# Mutating a minibinder against a Terasakiella DUF306 protein

The target was a DUF306 domain-containing protein from Terasakiella.

Target sequence: MKFRFSFLVGACFTLIACDGPTAAENQTVNPWVKAAQNGVEFRGIGNEPPWIVELSAGKMVLLTGYDKNRTEQPYVVNGLSYYTQDYTITKGLGPCHDSMSGEEFKFSVTIQSEHETLKGCGRDLR

Starting binder sequence: QPPAGLIYFPREERYRLMFELFRFMRRLNRGENISSADIAEALRLAESGAASADDEVEREMFQQAVTGLRKAQ

Predicted structure:
Amino acid sequence: MKFRFSFLVGACFTLIACDGPTAAENQTVNPWVKAAQNGVEFRGIGNEPPWIVELSAGKMVLLTGYDKNRTEQPYVVNGLSYYTQDYTITKGLGPCHDSMSGEEFKFSVTIQSEHETLKGCGRDLR
Amino acid sequence: QPPAGLIYFPREERYRLMFELFRFMRRLNRGENISSADIAEALRLAESGAASADDEVEREMFQQAVTGLRKAQ
Repeated sequence: MKFRFSFLVGACFTLIACDGPTAAENQTVNPWVKAAQNGVEFRGIGNEPPWIVELSAGKMVLLTGYDKNRTEQPYVVNGLSYYTQDYTITKGLGPCHDSMSGEEFKFSVTIQSEHETLKGCGRDLR
Repeated sequence: QPPAGLIYFPREERYRLMFELFRFMRRLNRGENISSADIAEALRLAESGAASADDEVEREMFQQAVTGLRKAQ
């Protein structure tokens, strides 16, 4: 891994800490706990590409990481599927393992739109 | 303070790091035998990515890698 970023590593040999913040500040926040405190009832994530979906009472929020886009749309629910103007979010049953952390989630998640299908894992927060 | 020597990654370099971490974590989570040195280096890079991230989705993705790598140490 490090060798594939070697132009970065080789350039950083003298002043590695000069250009950026440290990571220390990020250890105290659990986004799943924060989402629950903010009224999110279901939360899903994916890593290929990165995305987050949050379902509150009647409202979907979708964050997509590569384009840094935020979409907020009302939904109607039917069974394990949630329908918005542009998206269908479907919860699949079974264990789902997050592709980055290996963490087990109760639901798989599929988000379908005209342009793409996003896949990942999620859990109820209530 | 976290360990010294975290690297700041500009955005384009963070995207390449994300891709390489996907590949690494796939190998790790599939049960491949990966050296403790490689796991430690990947962890440092994932922590640097999280510290460099400029949006919530990107930061959480790196943090998920950190979580997986800490479990593997």

However plausible they seem, all structures and binding outcomes here were computed, not measured.

## Trial 1: M61R+Q64S

Both mutations lay in binder helix 3, where M61 rested against target N47, P50 and M100, and Q64 against target I45 and S101. Under M61R+Q64S, the predicted interface became far stronger, and this variant became the running best.

Binder R61 packed against target I45, P50 and I52, hydrogen-bonded to N47 and the backbones of G46 and W51, and formed a salt bridge with D67. Binder S64 met target M100. Arginine's long stem and charged tip probably suited this mix of nonpolar and polar groups, though the two mutations were not tested separately.

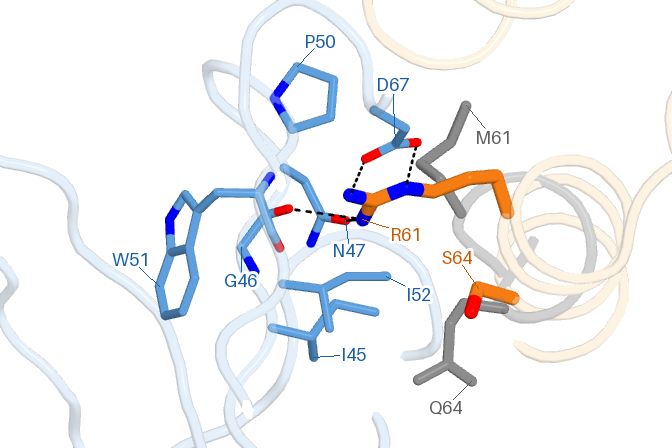
M61R+Q64S near target G46, N47, W51 and D67, with old side chains gray, new ones orange and target residues blue. These views use one predicted model apiece and draw its polar contacts as dashes; a bond that most other predictions lack is treated as absent in the text.

## Trial 2: I7W+R16Y

Neither I7, in a binder loop, nor R16, in helix 1, had a consistent target partner. With I7W+R16Y, recognition of the target was predicted to deteriorate, and the pair was dropped.

The binder took a different pose, with W7 grazing target I16 and Y16 lying against target V9. The new aromatic rings may have favored a less useful placement.

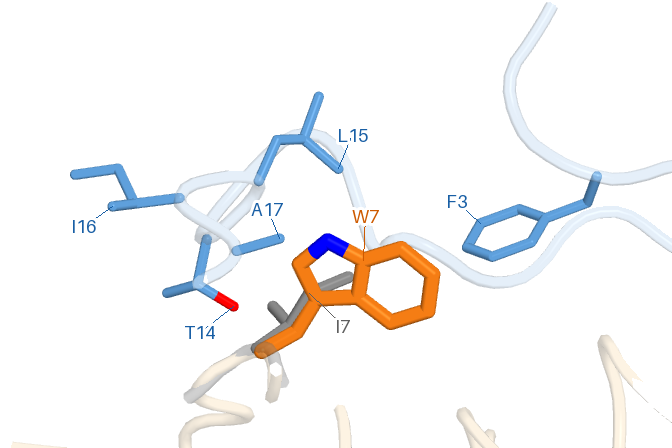
I7W near target F3, L15 and I16, with the old binder laid onto the new pose.

## Trial 3: F9L+F19Y

Binder F9, in a loop, and F19, in helix 1, made no lasting contact with the target. F9L+F19Y gave a better predicted binder, and both mutations were carried forward.

Binder L9 still had no regular partner, but Y19 now packed against target Y66 in a shifted pose, while binder Y15 lost its hydrogen bond to target K68. The added aromatic contact plausibly helped, although F9L may have contributed too.

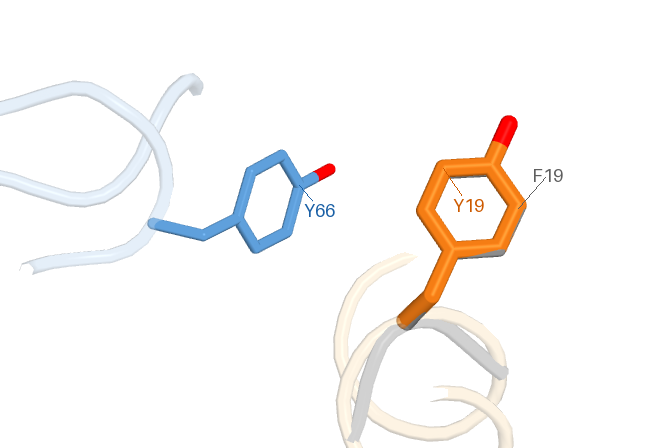
F19Y beside target Y66, with the old binder laid onto the new pose.

## Trial 4: F22A+R30A

In binder helix 1, F22 lay against target N47, P50, Y66 and M100, while R30 had no stable contact. Against the target, the F22A+R30A form was predicted to perform worse than the running best, and it was set aside.

Binder A22 reached only target N47 and E48. Target Y66 lost binder Y19 and met binder Y15 and M18 instead. A methyl group probably could not fill the space the ring had occupied.

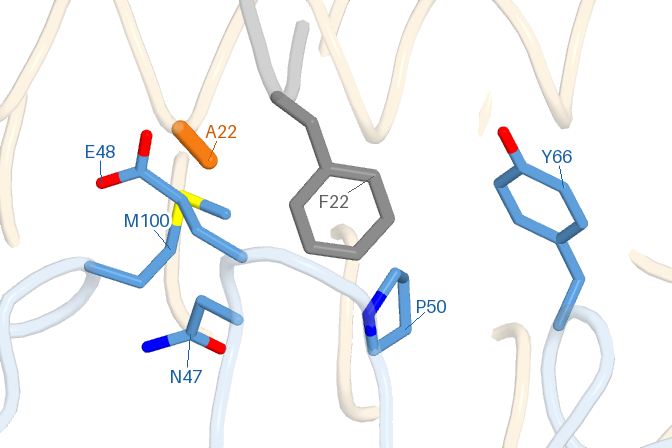
F22A among target N47, E48, P50, Y66 and M100.

## Trial 5: N29K+E58Q

Binder N29, in helix 1, hydrogen-bonded to the backbone of target S99; binder E58, in helix 3, had no regular partner. When N29K+E58Q was compared with the running best, its computed binding was judged far worse.

Binder K29 only brushed target H97, and the contact between binder Y19 and target Y66 disappeared. Asparagine's short amide may have reached the backbone in a way that the longer lysine could not, though an effect of E58Q remained possible.

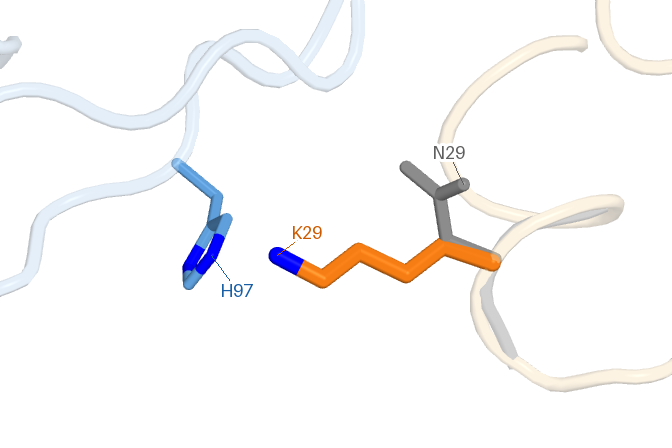
N29K near target H97, with the old binder laid onto the new pose.

## Trial 6: E13Q+F22A

In binder helix 1, E13 touched target F3, and F22 spanned target N47, P50, Y66 and M100. Under E13Q+F22A, the modelled interface became weaker, so the running best stood.

Binder Q13 lost target F3, and binder A22 again met only target N47 and E48. Seeing a similar loss with two different companion mutations pointed to the missing ring as the likely cause.

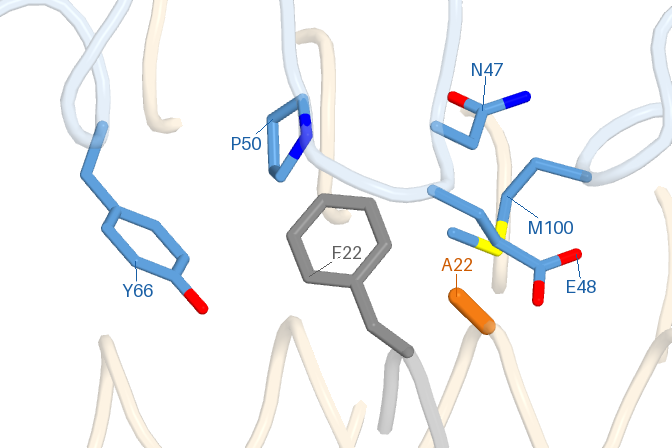
F22A with target N47, E48, P50, Y66 and M100.

## Trial 7: E56D+G68A

In binder helix 3, E56 packed against target K34 and formed a salt bridge with it, while G68 skimmed target M100 and S101. With E56D+G68A, predicted recognition deteriorated sharply.

The binder adopted a different pose, in which D56 had no steady partner and A68 rested on target S101. Aspartate kept the charge but may have been too short for the bridge; alternatively, the added methyl at position 68 may have displaced the helix.

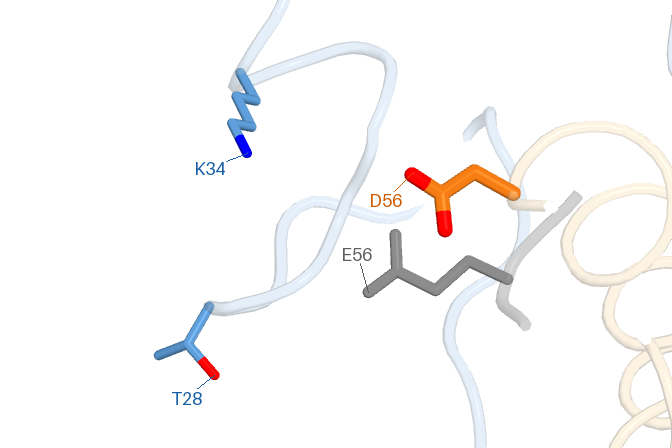
E56D near target T28 and K34.

## Trial 8: S64A+A65V

Binder S64 and A65, neighbors in helix 3, both sat against target M100. The prediction for S64A+A65V was a worse binder, and neither mutation was kept.

Both new residues only grazed target M100, and binder K71 lost its hydrogen bond to the backbone of target G102. Branched valine may have fitted poorly in this helical position, or the serine hydroxyl may have mattered.

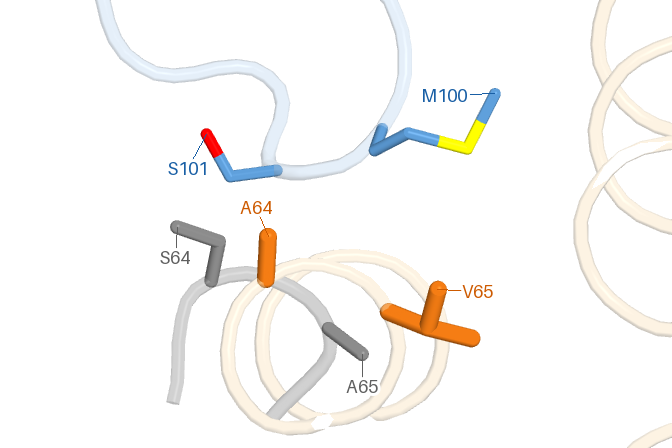
S64A+A65V beside target M100 and S101.

## Trial 9: E41I+R61H

Binder E41, in helix 2, scarcely reached target F7, whereas binder R61 held its hydrogen-bond network and the salt bridge to target D67. The E41I+R61H form was predicted to perform far worse than the running best.

Binder I41 had no consistent contact. Binder H61 kept much of the packing and the bond to the target G46 backbone, but lost the hydrogen bonds to target N47 and W51 and the salt bridge. Histidine, shorter and mostly neutral, probably could not replace arginine's polar tip.

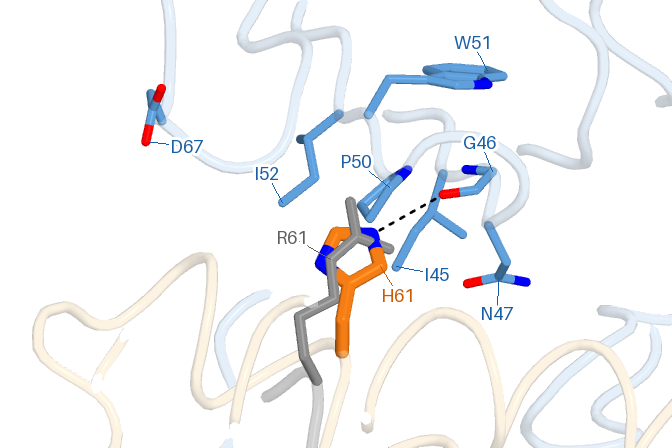
R61H among target G46, N47, P50, W51 and D67.

## Trial 10: L17I+E60Q

Binder L17, in helix 1, had no lasting contact; binder E60, in helix 3, lay on target P31 and formed a salt bridge with target R43. Set against the running best, L17I+E60Q was judged far worse in predicted binding.

Binder I17 stayed unengaged, and Q60 made only glancing contact with target P31. Because glutamine is close to glutamate in size, the missing charge was the likeliest explanation, though L17I could also have disturbed its helix.

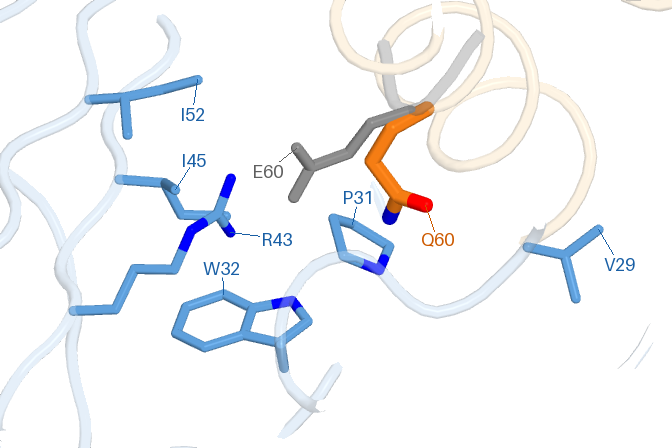
E60Q near target P31, W32 and R43.

## Trial 11: F22R+R61E

Binder F22 covered target N47, P50, Y66 and M100, and binder R61 linked target G46, N47, W51 and D67. Under F22R+R61E, the computed interface became far weaker.

Binder R22 hydrogen-bonded to target Y66 and the N47 backbone, but binder E61 merely packed against target N47 and M100. Glutamate cannot donate arginine's hydrogen bonds and shares the charge of target D67, so this loss probably outweighed the new bonds.

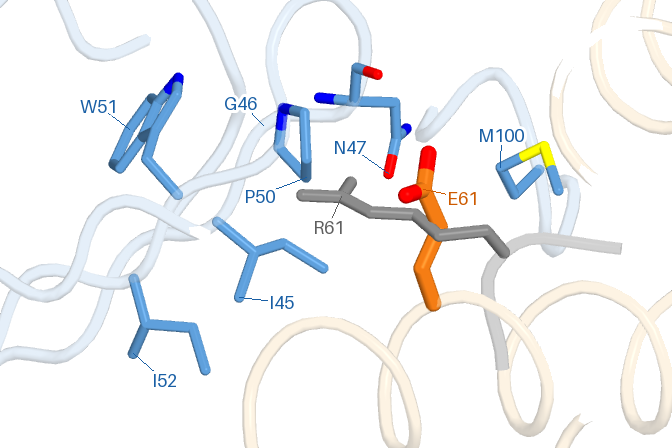
R61E among target G46, N47, W51 and M100.

## Trial 12: R16H+A65L

In the running best, binder R16 touched target F3, and binder A65 touched target M100. With R16H+A65L, recognition was expected to deteriorate, and the pair was discarded.

Binder H16 lost its partner. Binder L65 still met target M100, but binder S64 no longer did, and binder K71 lost its bond to target G102. As with valine earlier, extra bulk at position 65 may have pushed nearby contacts apart.

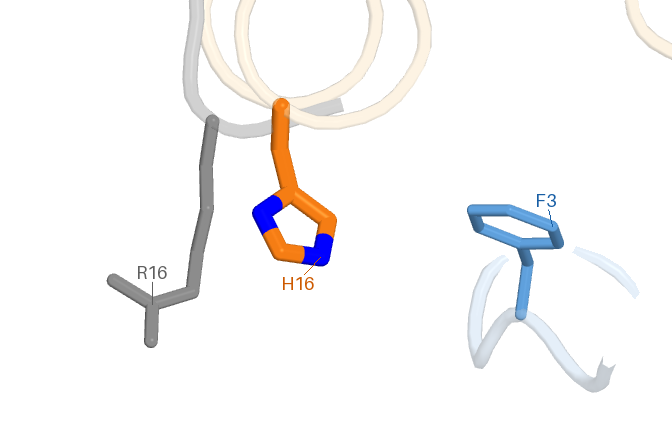
R16H beside target F3.

## Trial 13: P2S+M25W

Binder P2, in the opening loop, had no stable contact, while M25, in helix 1, leaned on target M100. P2S+M25W yielded a far worse predicted binder.

Binder W25 packed against target S99 and M100 and hydrogen-bonded to the S99 backbone, while binder K71 lost its bond to target G102. These contacts did not readily explain so large a decline.

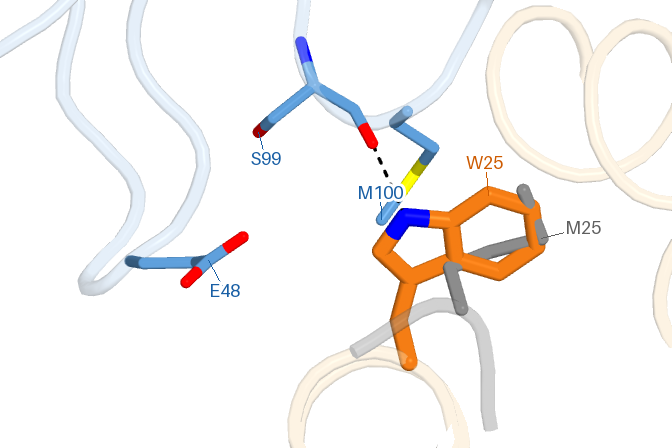
M25W near target E48, S99 and M100.

## Trial 14: E41K+E60L

Binder E41 lightly touched target F7, and binder E60 engaged target P31 and R43. Against the target, the E41K+E60L form was computed to perform far worse than the running best.

No reliable pose emerged, so new contacts could not be assigned. Leucine, like glutamine, cannot form a salt bridge with target R43, which again suggested a need for negative charge at binder position 60.

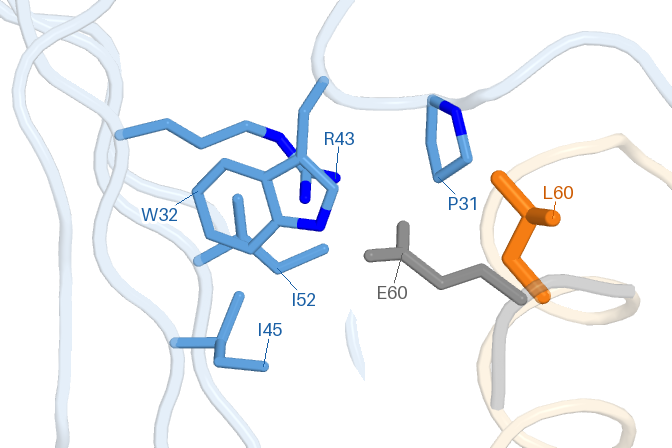
E60L with target P31, W32 and R43.

## Trial 15: L17Y+E41S

Binder L17 had no regular target partner, and E41 only skimmed target F7. The L17Y+E41S variant was weighed against the running best, and its predicted binding was judged worse.

The pose shifted, and neither new residue held a target contact. The contacts offered no clear reason for the decline, though tyrosine might have altered the binder's own packing.

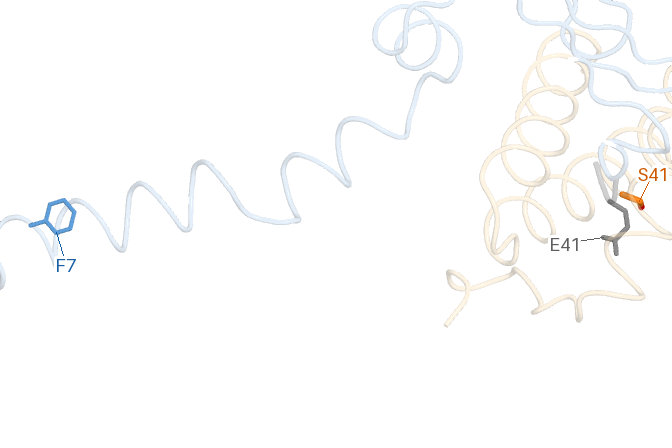
E41S near target F7.

## Trial 16: R61A+S64R

Binder R61 bonded to target G46, N47, W51 and D67, while S64, about one helical turn along, rested on target M100. Under R61A+S64R, the predicted interface became neither clearly stronger nor weaker, and the running best was retained.

In a different pose, binder A61 hardly reached the target, but R64 packed against target I45 and S101 and hydrogen-bonded to target N47 and the G46 backbone. The relocated arginine apparently took over part of the old one's role, even without a salt bridge to target D67.

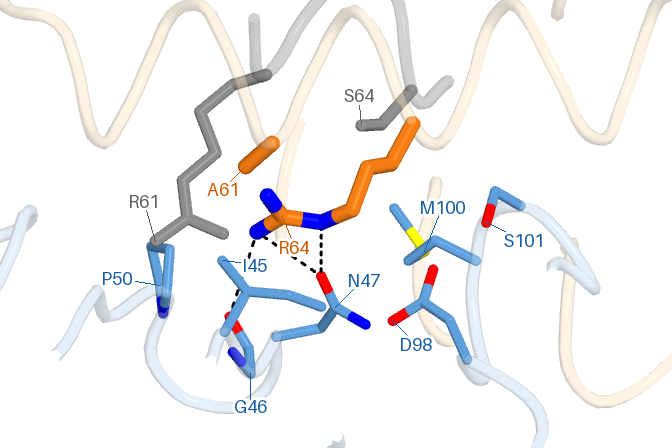
R61A+S64R among target I45, G46, N47, M100 and S101.

## Trial 17: R16Q+E41K

Binder R16 lay against target F3, and binder E41 brushed target F7. With R16Q+E41K, predicted recognition continued essentially unaltered, and the pair was not adopted.

Neither new residue kept a steady contact, suggesting that both old contacts were dispensable. This also made E60L the likelier cause of the decline in trial 14.

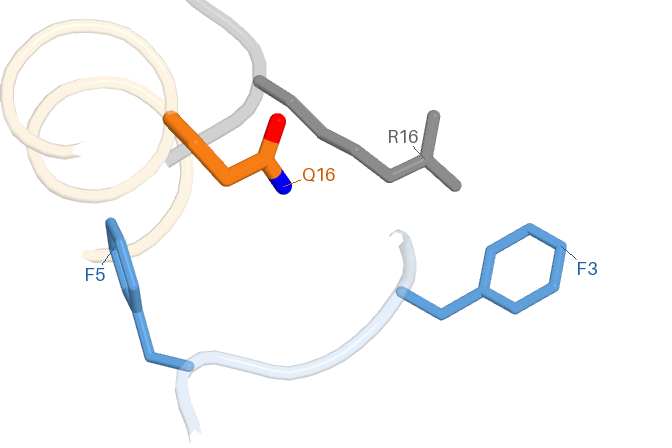
R16Q near target F3 and F5.

## The final design

The best design overall came from trial 3. It carried F9L+F19Y+M61R+Q64S and was predicted to bind far better than the start, with a confidently modelled interface.

Final sequence: QPPAGLIYLPREERYRLMYELFRFMRRLNRGENISSADIAEALRLAESGAASADDEVERERFQSAVTGLRKAQ

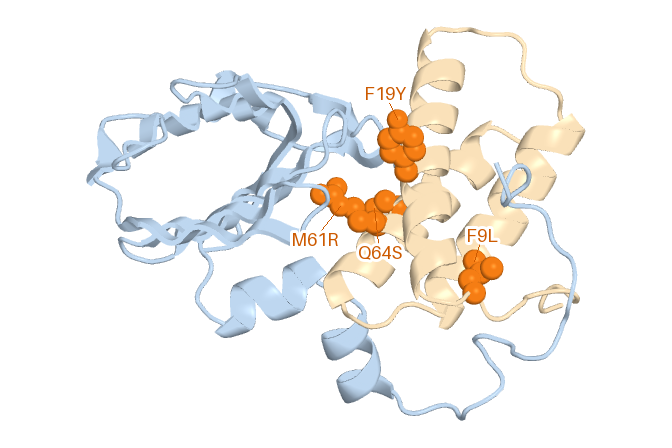
The final complex, with the target pale blue, the binder pale orange and side chains that differ from the start as orange spheres.

## What this target wants from a binder

On binder helix 3, the predictions favored an arginine reaching target N47 and the G46 backbone. Position 61 supplied it, with a salt bridge to target D67, although position 64 served about as well in another pose. They also favored glutamates at binder positions 56 and 60, facing target K34 and R43, and small residues at 65 and 68, near target M100 and S101.

On binder helix 1, they favored aromatic Y19 and F22 around target Y66, M25 against target M100, and N29 bonded to the target S99 backbone. Binder positions 16 and 41 appeared more forgiving.

Because mutations came in pairs, each preference remained an inference. The predictions argued against removing the arginine without a replacement, neutralizing binder E60, shortening E56, losing the F22 ring, or enlarging binder positions 25, 29, 65 and 68.